A surface that mixes charged side chains, nonpolar ones and exposed backbone poses a chemical problem: a binder must displace water from it while giving each buried polar group a new partner. Here that surface belongs to a DM13 domain-containing protein from Endopterygota, and the binder is a 112-residue nanobody (VHH). All structures and binding effects are computational predictions, with nothing measured in the lab.

Target sequence: MPVMQAAYFYVGTSKSPHIGTGSGAVKLRDERGSAAPLRRYRGEGVALALPEGTGLKDIRWLSVWCEEFAVNFGDVRIPPNVEHPRPVRVGALRGVHGVRSDPVVLVDSQTLLVPNFSYDGEAPGQFR

Starting nanobody: EVQLVESGGGLVQAGGSLRLSCVASGINISTDIMAWYRQPPGNERDWVATIVRGVTAYADSVKGRFTVSRDNAKNTLYLQMNSLEPEDTATYYCWDQKNKIWGQGTLVTVSS

Predicted complex (target, then binder):
């Protein structure tokens, strides 16, 4: 395989998911605290913590992002006015490469629950 | 000392029911993200259910059959398992994400 796909969880503050200038993008550690590329997921409950200094009140999106090809594998948009002390349900992840979930829950100011998260873990080695 | 202790496992016939308990000590789990996982013999540990406050989520394989709940007064997490199938045979573990603590597990065997 001439190309390795490295996909990660990202959040950001721009209107649409990207990791370039102005995105406010922050790479997240996975549910095990690892910074490694995402493994395969087969309908798993994944809870993600934002790093210190980043709060859900500022975040506009969550994405499974492939760095190698700068491709959004799937995302969900986060409403801008979430200030509730109770958990808030938002939309589900939707995308390609098997990326999907049930509706994401904003658990607190720095924690996301991504229920039934799936990702095929296979980066096609190419984009045509 | 911080502990999670599961109980309620055992041998049950297919179609039967069991309720698992996970008692927490040394920590208060009332607002934590809590989960059940299971490890079938010879396999990896699979996610089963998560509860955070009043929100629950389930793996597709157990939806409609299993219910996770919590009794904050008893600092205890529950998993009600109905319509059990042989494929549900596994060691079931309780997980507290905030503290990154697993219980020691309780074995459930579902006979056909």

Residues are numbered sequentially along each chain, with no antibody numbering scheme. Each mutant is built on and compared with the baseline, the best design so far. At first this is the starting nanobody, which cannot be placed on the target with confidence.

The first mutant carries p.Arg53Tyr in CDR2, where the arginine has no assignable contacts. The predicted verdict is that binding worsens. Trading a positive charge for an aromatic ring leaves the pose uncertain, so no contact explains the result.

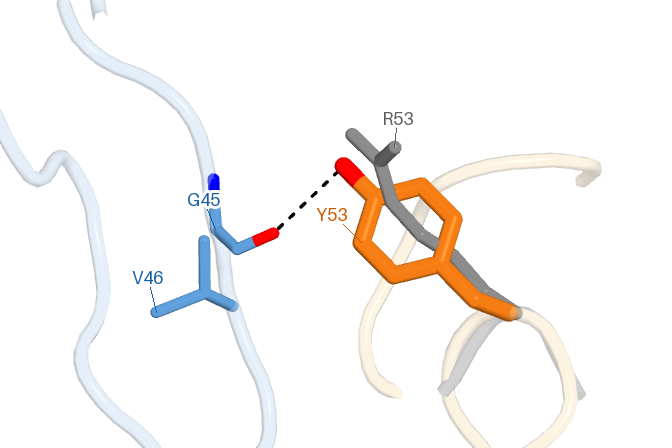
The binder's p.Arg53Tyr near target Gly45 and Val46, with the old binder laid onto the new pose, the old side chain gray, the new one orange and target residues blue. These views use one predicted model apiece and draw its polar contacts as dashes; only those that persist from model to model count as bonds in the text.

The next mutant pairs p.Tyr58Ala in CDR2 with p.Gln97Leu in CDR3, neither original residue having a known partner. Together they weaken predicted binding. One removes a ring and the other an amide, but with the placement still unsettled, neither can be singled out.

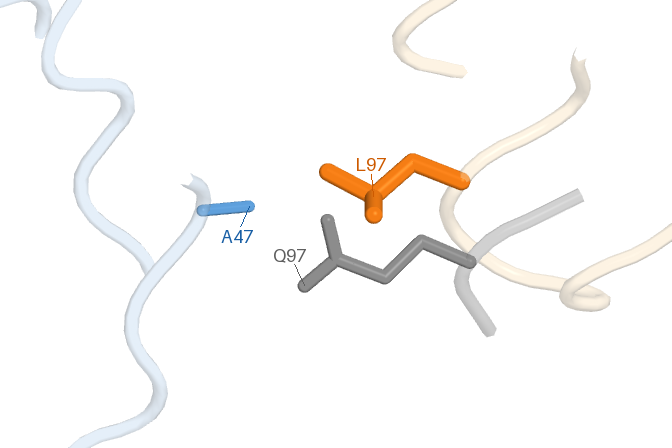
The binder's p.Gln97Leu beside target Ala47.

Another pair, p.Ile33His in CDR1 and p.Arg53Ser, also alters residues whose contacts are undefined. The computed call is that binding is down. No reliable pose emerges to separate the cost of the imidazole from that of the lost charge.

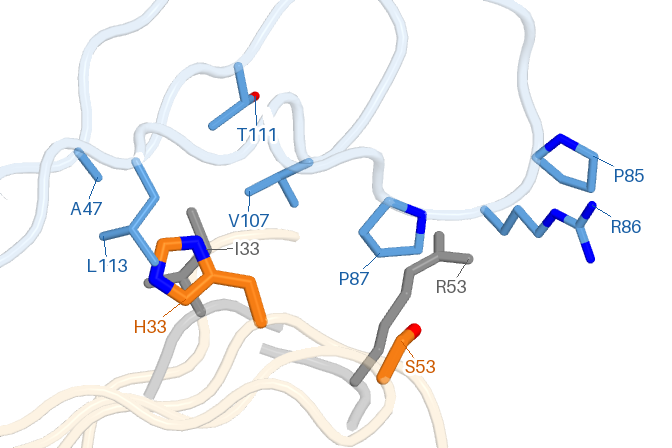
The binder's p.Ile33His and p.Arg53Ser with target Ala47, Pro85, Arg86, Pro87, Val107, Thr111 and Leu113.

The mutation p.Arg53Phe replaces the same unplaced arginine with a purely hydrophobic ring. If it is applied, binding is expected to go down. The pose stays uncertain, though this and the tyrosine result suggest that aromatic bulk is a poor substitute for arginine.

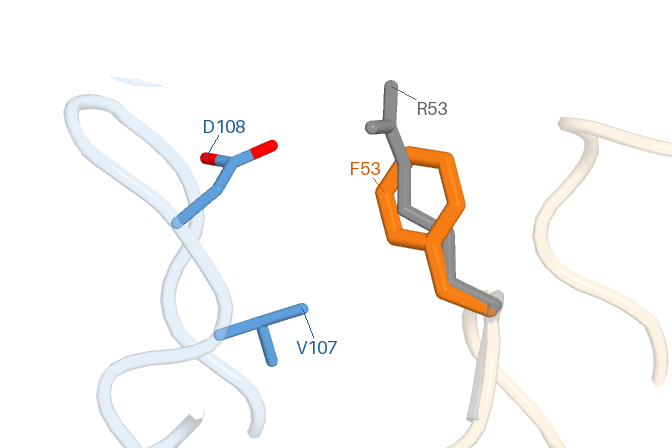
The binder's p.Arg53Phe near target Val107 and Asp108, with the old binder laid onto the new pose.

The mutation p.Arg53Gly removes that side chain altogether. With it in place, the binder is predicted to underperform the baseline, again without a trustworthy placement. Since both rings and smaller residues fare worse, the arginine probably contributes something of its own.

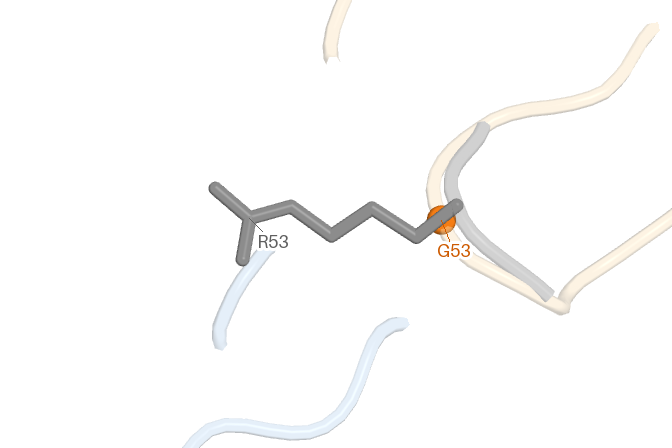
The binder's p.Arg53Gly, with the old binder laid onto the new pose and no target residue close enough to draw.

In CDR3, p.Lys100Gln puts a neutral amide in place of a lysine with no established contacts. The predicted affinity far exceeds that of the baseline, and the mutation is carried forward. The nanobody now has a defined pose, in which its Gln100 hydrogen-bonds to the backbone of target Glu31 and rests against target Arg32. Glutamine likely suits this loop because it offers hydrogen bonds without bringing a positive charge up to the arginine.

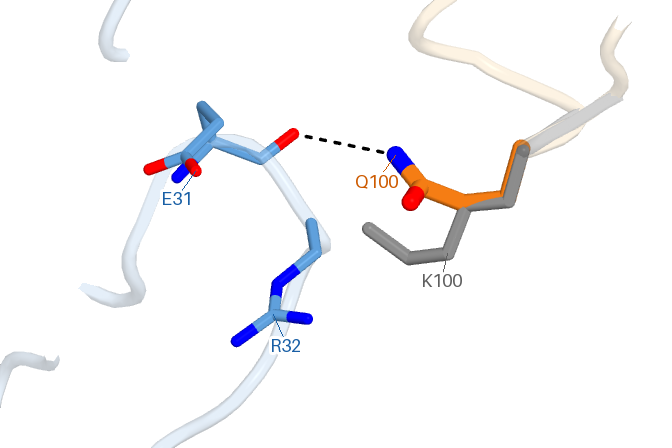
The binder's p.Lys100Gln with target Glu31 and Arg32, the old binder laid onto the new pose.

The next mutant combines p.Val52Thr with p.Gln100Asn. The CDR2 valine sits against target Val107 and Leu113, and the glutamine holds the Glu31–Arg32 loop. The modelled verdict is that binding worsens sharply, and the pose becomes unreliable. Threonine brings a hydroxyl to a nonpolar patch, while asparagine may be too short to reach the loop; either or both could be responsible.

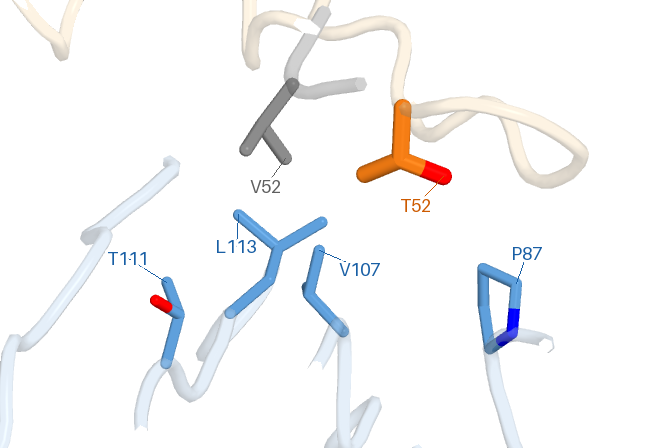
The binder's p.Val52Thr with target Pro87, Val107, Thr111 and Leu113.

The mutation p.Arg53Lys changes a residue that now lies against target Val107 and forms a salt bridge with target Asp108. It weakens predicted binding. Lysine keeps the salt bridge but loses the valine contact. Arginine seems to supply charge and packing together, which would also fit the earlier substitutions here.

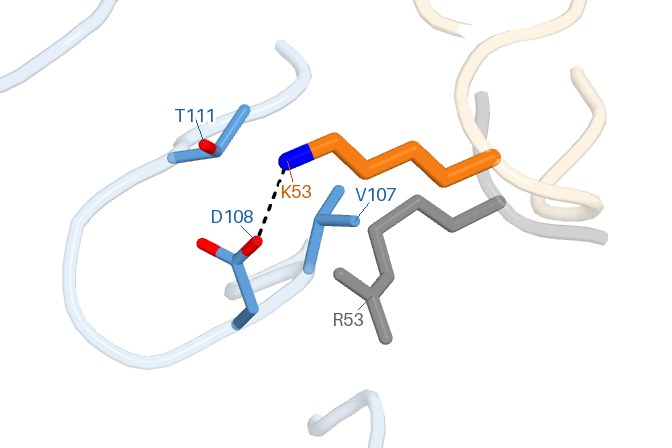
The binder's p.Arg53Lys with target Val107, Asp108 and Thr111.

Next come p.Thr56Ile in CDR2 and p.Gln97Val. The threonine has no lasting contact, whereas the glutamine leans on target Glu31 and hydrogen-bonds to the backbone of both Glu31 and Ala47. The computed call is that binding is about flat, so the baseline stands. Ile56 finds no steady partner and Val97 only grazes Glu31. Elsewhere, binder Thr50 gains packing and a backbone hydrogen bond with target Gly45, and binder Val55 meets target Leu113, which may offset the lost bonds.

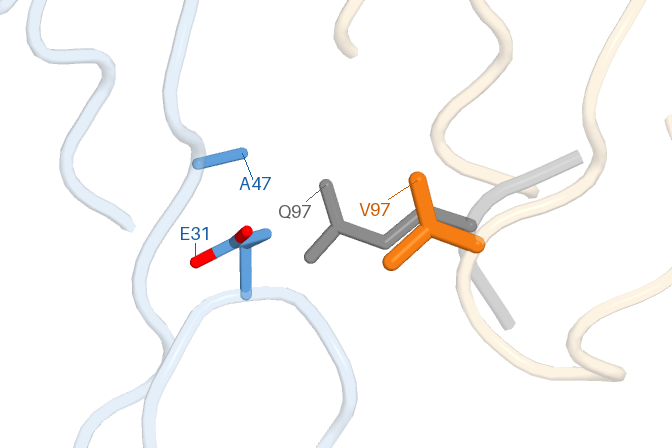
The binder's p.Gln97Val with target Glu31 and Ala47.

The mutation p.Gln97Lys places a positive charge where the glutamine bridges target Glu31 and Ala47. If it is applied, binding is expected to fall steeply. The pose is no longer dependable. Lost hydrogen bonds seem an incomplete explanation, given the valine mutant, so the added charge near target Arg32 or the longer chain may matter.

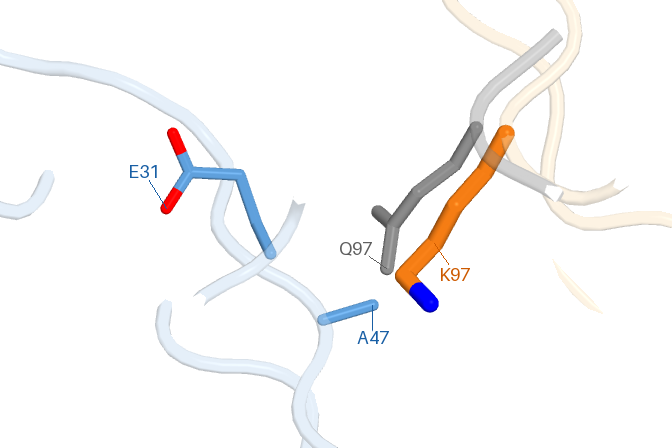
The binder's p.Gln97Lys with target Glu31 and Ala47.

At the base of CDR3, p.Trp95Thr shrinks a tryptophan that only brushes target Glu31 and Arg32. With it in place, the binder is predicted to outbind the baseline, and this mutant takes over. Thr95 makes no steady contact with the target, so no new interaction explains the gain. Removing the ring may give neighboring residues room to settle.

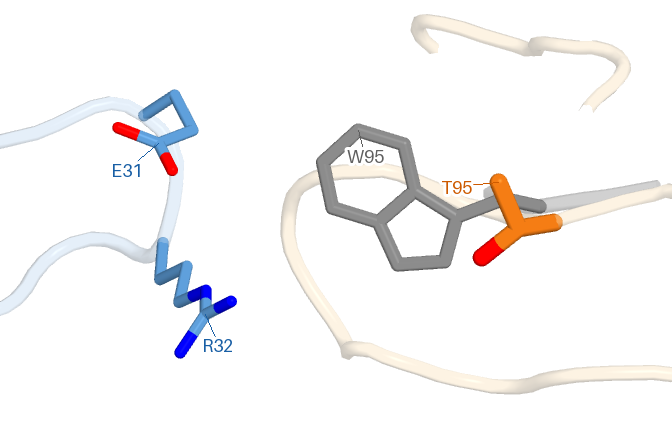
The binder's p.Trp95Thr with target Glu31 and Arg32.

The following mutant joins p.Thr50Pro in CDR2 to p.Lys98Ser in CDR3. The threonine lightly touches target Gly45 and Leu113, and the lysine is similarly marginal at Glu31 and Arg32. Predicted affinity trails the baseline by a wide margin, and the placement turns uncertain. Proline lacks a backbone NH and could distort the binder's strand, but the loss of the lysine may also count.

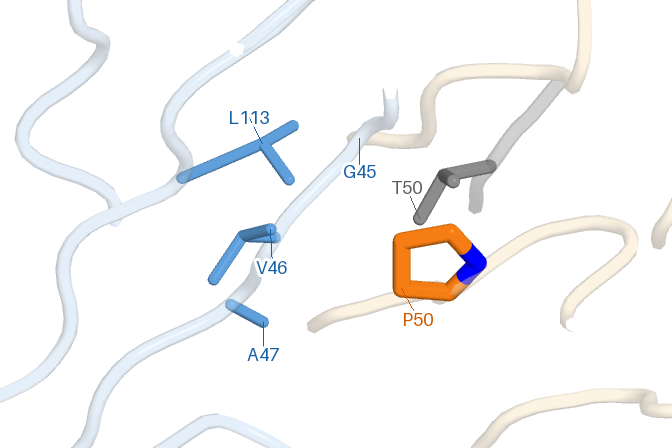
The binder's p.Thr50Pro with target Gly45, Val46, Ala47 and Leu113.

Alone, p.Thr50Asn alters that same light contact with target Gly45 and Leu113. The predicted verdict is that binding worsens. Asn50 presses more closely on both residues, but binder Glu44 loses its packing against target Arg42, binder Asp46 loses its salt bridge to that arginine, and binder Gln97 loses its bond to the Glu31 backbone. A closer local fit apparently shifts the rest of the interface.

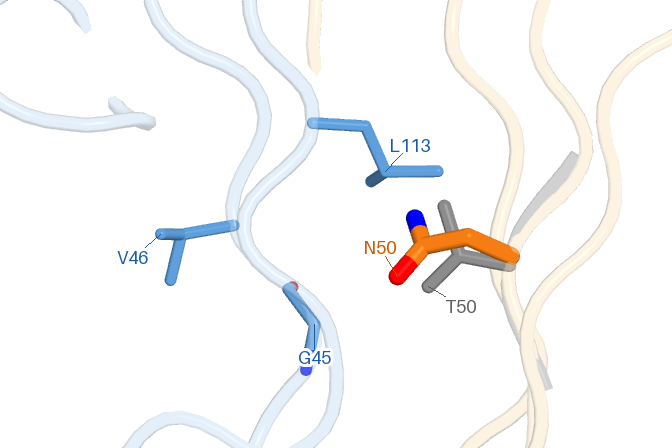
The binder's p.Thr50Asn with target Gly45, Val46 and Leu113.

The next pair is p.Ile33Thr and p.Gly54Glu. The CDR1 isoleucine rests on target Ala47, while the CDR2 glycine has no regular partner. Together they improve predicted binding, and both join the baseline. Thr33 keeps the Ala47 contact, and Glu54 makes no stable contact. The contacts do not account for the gain, and neither mutation can be credited alone.

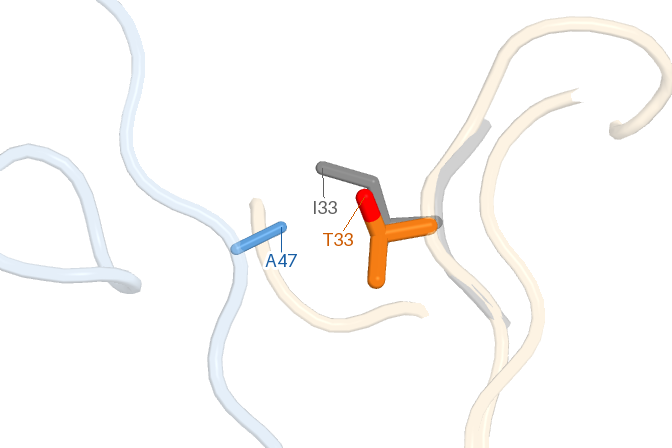
The binder's p.Ile33Thr beside target Ala47.

Within CDR2, p.Thr56Ile returns alongside p.Tyr58Ser. The threonine now skims target Leu113, and the tyrosine skims target Asp102. The computed call is that binding is roughly flat, and neither is kept. Ile56 has no persistent contact and Ser58 remains just within reach of Asp102, suggesting that both positions are peripheral.

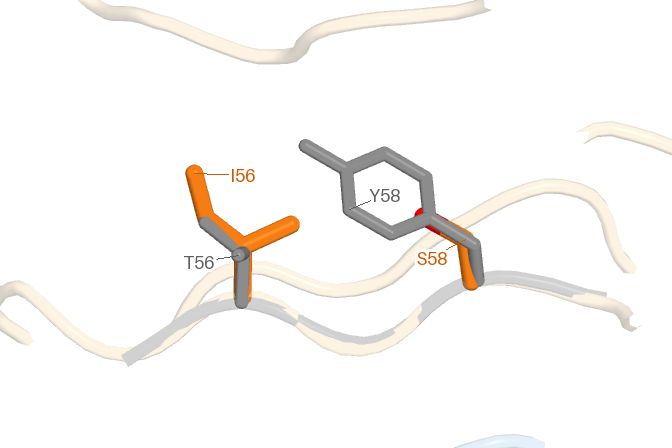
The binder's p.Tyr58Ser and p.Thr56Ile, with no target residue close enough to draw.

The mutations p.Val52Met and p.Thr56Trp enlarge the valine seated on target Val107 and Leu113 and the threonine at the edge of Leu113. If they are applied, binding is expected to go down. Met52 keeps Val107 but trades Leu113 for Thr111, Trp56 finds no steady partner, and binder Arg53 loses its hold on Val107. The longer methionine may crowd the arginine, although the tryptophan cannot be ruled out.

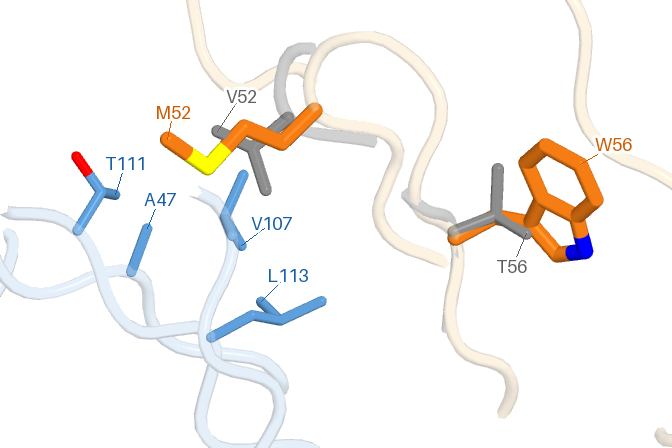
The binder's p.Val52Met and p.Thr56Trp with target Ala47, Val107, Thr111 and Leu113.

The best design overall carries p.Ile33Thr, p.Gly54Glu, p.Trp95Thr and p.Lys100Gln. It is predicted to bind far better than the starting nanobody, with moderate confidence in the modelled interface.

Final nanobody: EVQLVESGGGLVQAGGSLRLSCVASGINISTDTMAWYRQPPGNERDWVATIVREVTAYADSVKGRFTVSRDNAKNTLYLQMNSLEPEDTATYYCTDQKNQIWGQGTLVTVSS

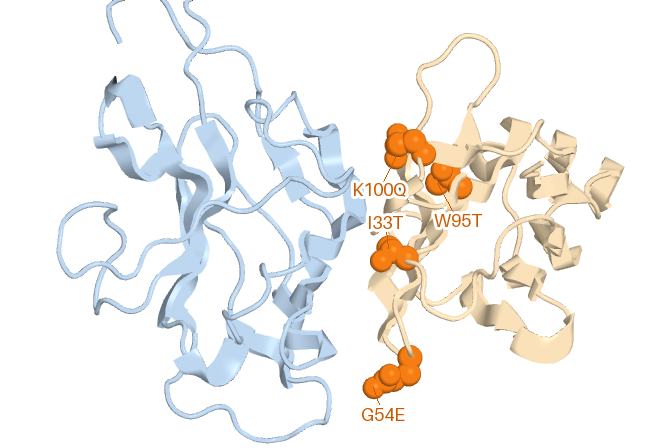
The whole final complex, with the target pale blue, the binder pale orange and side chains that differ from the start as orange spheres.

At the target's Glu31–Arg32 loop, the predictions favor neutral hydrogen-bonding side chains. In the final model, binder Gln100 lies against Arg32 and hydrogen-bonds to it, while binder Gln97 bonds to the backbone of Glu31 and Ala47. Lysine is disfavored at both positions, and threonine is preferred to tryptophan at nearby position 95.

On the target's nonpolar patch, the predictions favor compact hydrophobic residues: binder Val52 covers Val107 and Leu113, Val55 covers those plus Pro87 and Val105, and Ala57 meets Pro115. Binder position 53 calls for arginine, which reaches both Val107 and Asp108.

Along the target strand from Arg42 to Ala47, binder Thr50 bonds to the Gly45 backbone and Thr33 touches Ala47. The binder's framework contributes too, though no mutant tests it: Glu44 and Asp46 form salt bridges with target Arg42, Tyr37 hydrogen-bonds to target Glu44, and Trp47 lies across target Gly43 to Gly45 and Asn116. Binder Asp60 remains close to the like-charged target Asp102.

Beyond those lysines, the predictions argue against replacing Arg53 or putting asparagine at position 50. With less certainty, because they come in pairs, they also disfavor proline at 50, a polar or longer residue at 52 and a shorter amide at 100.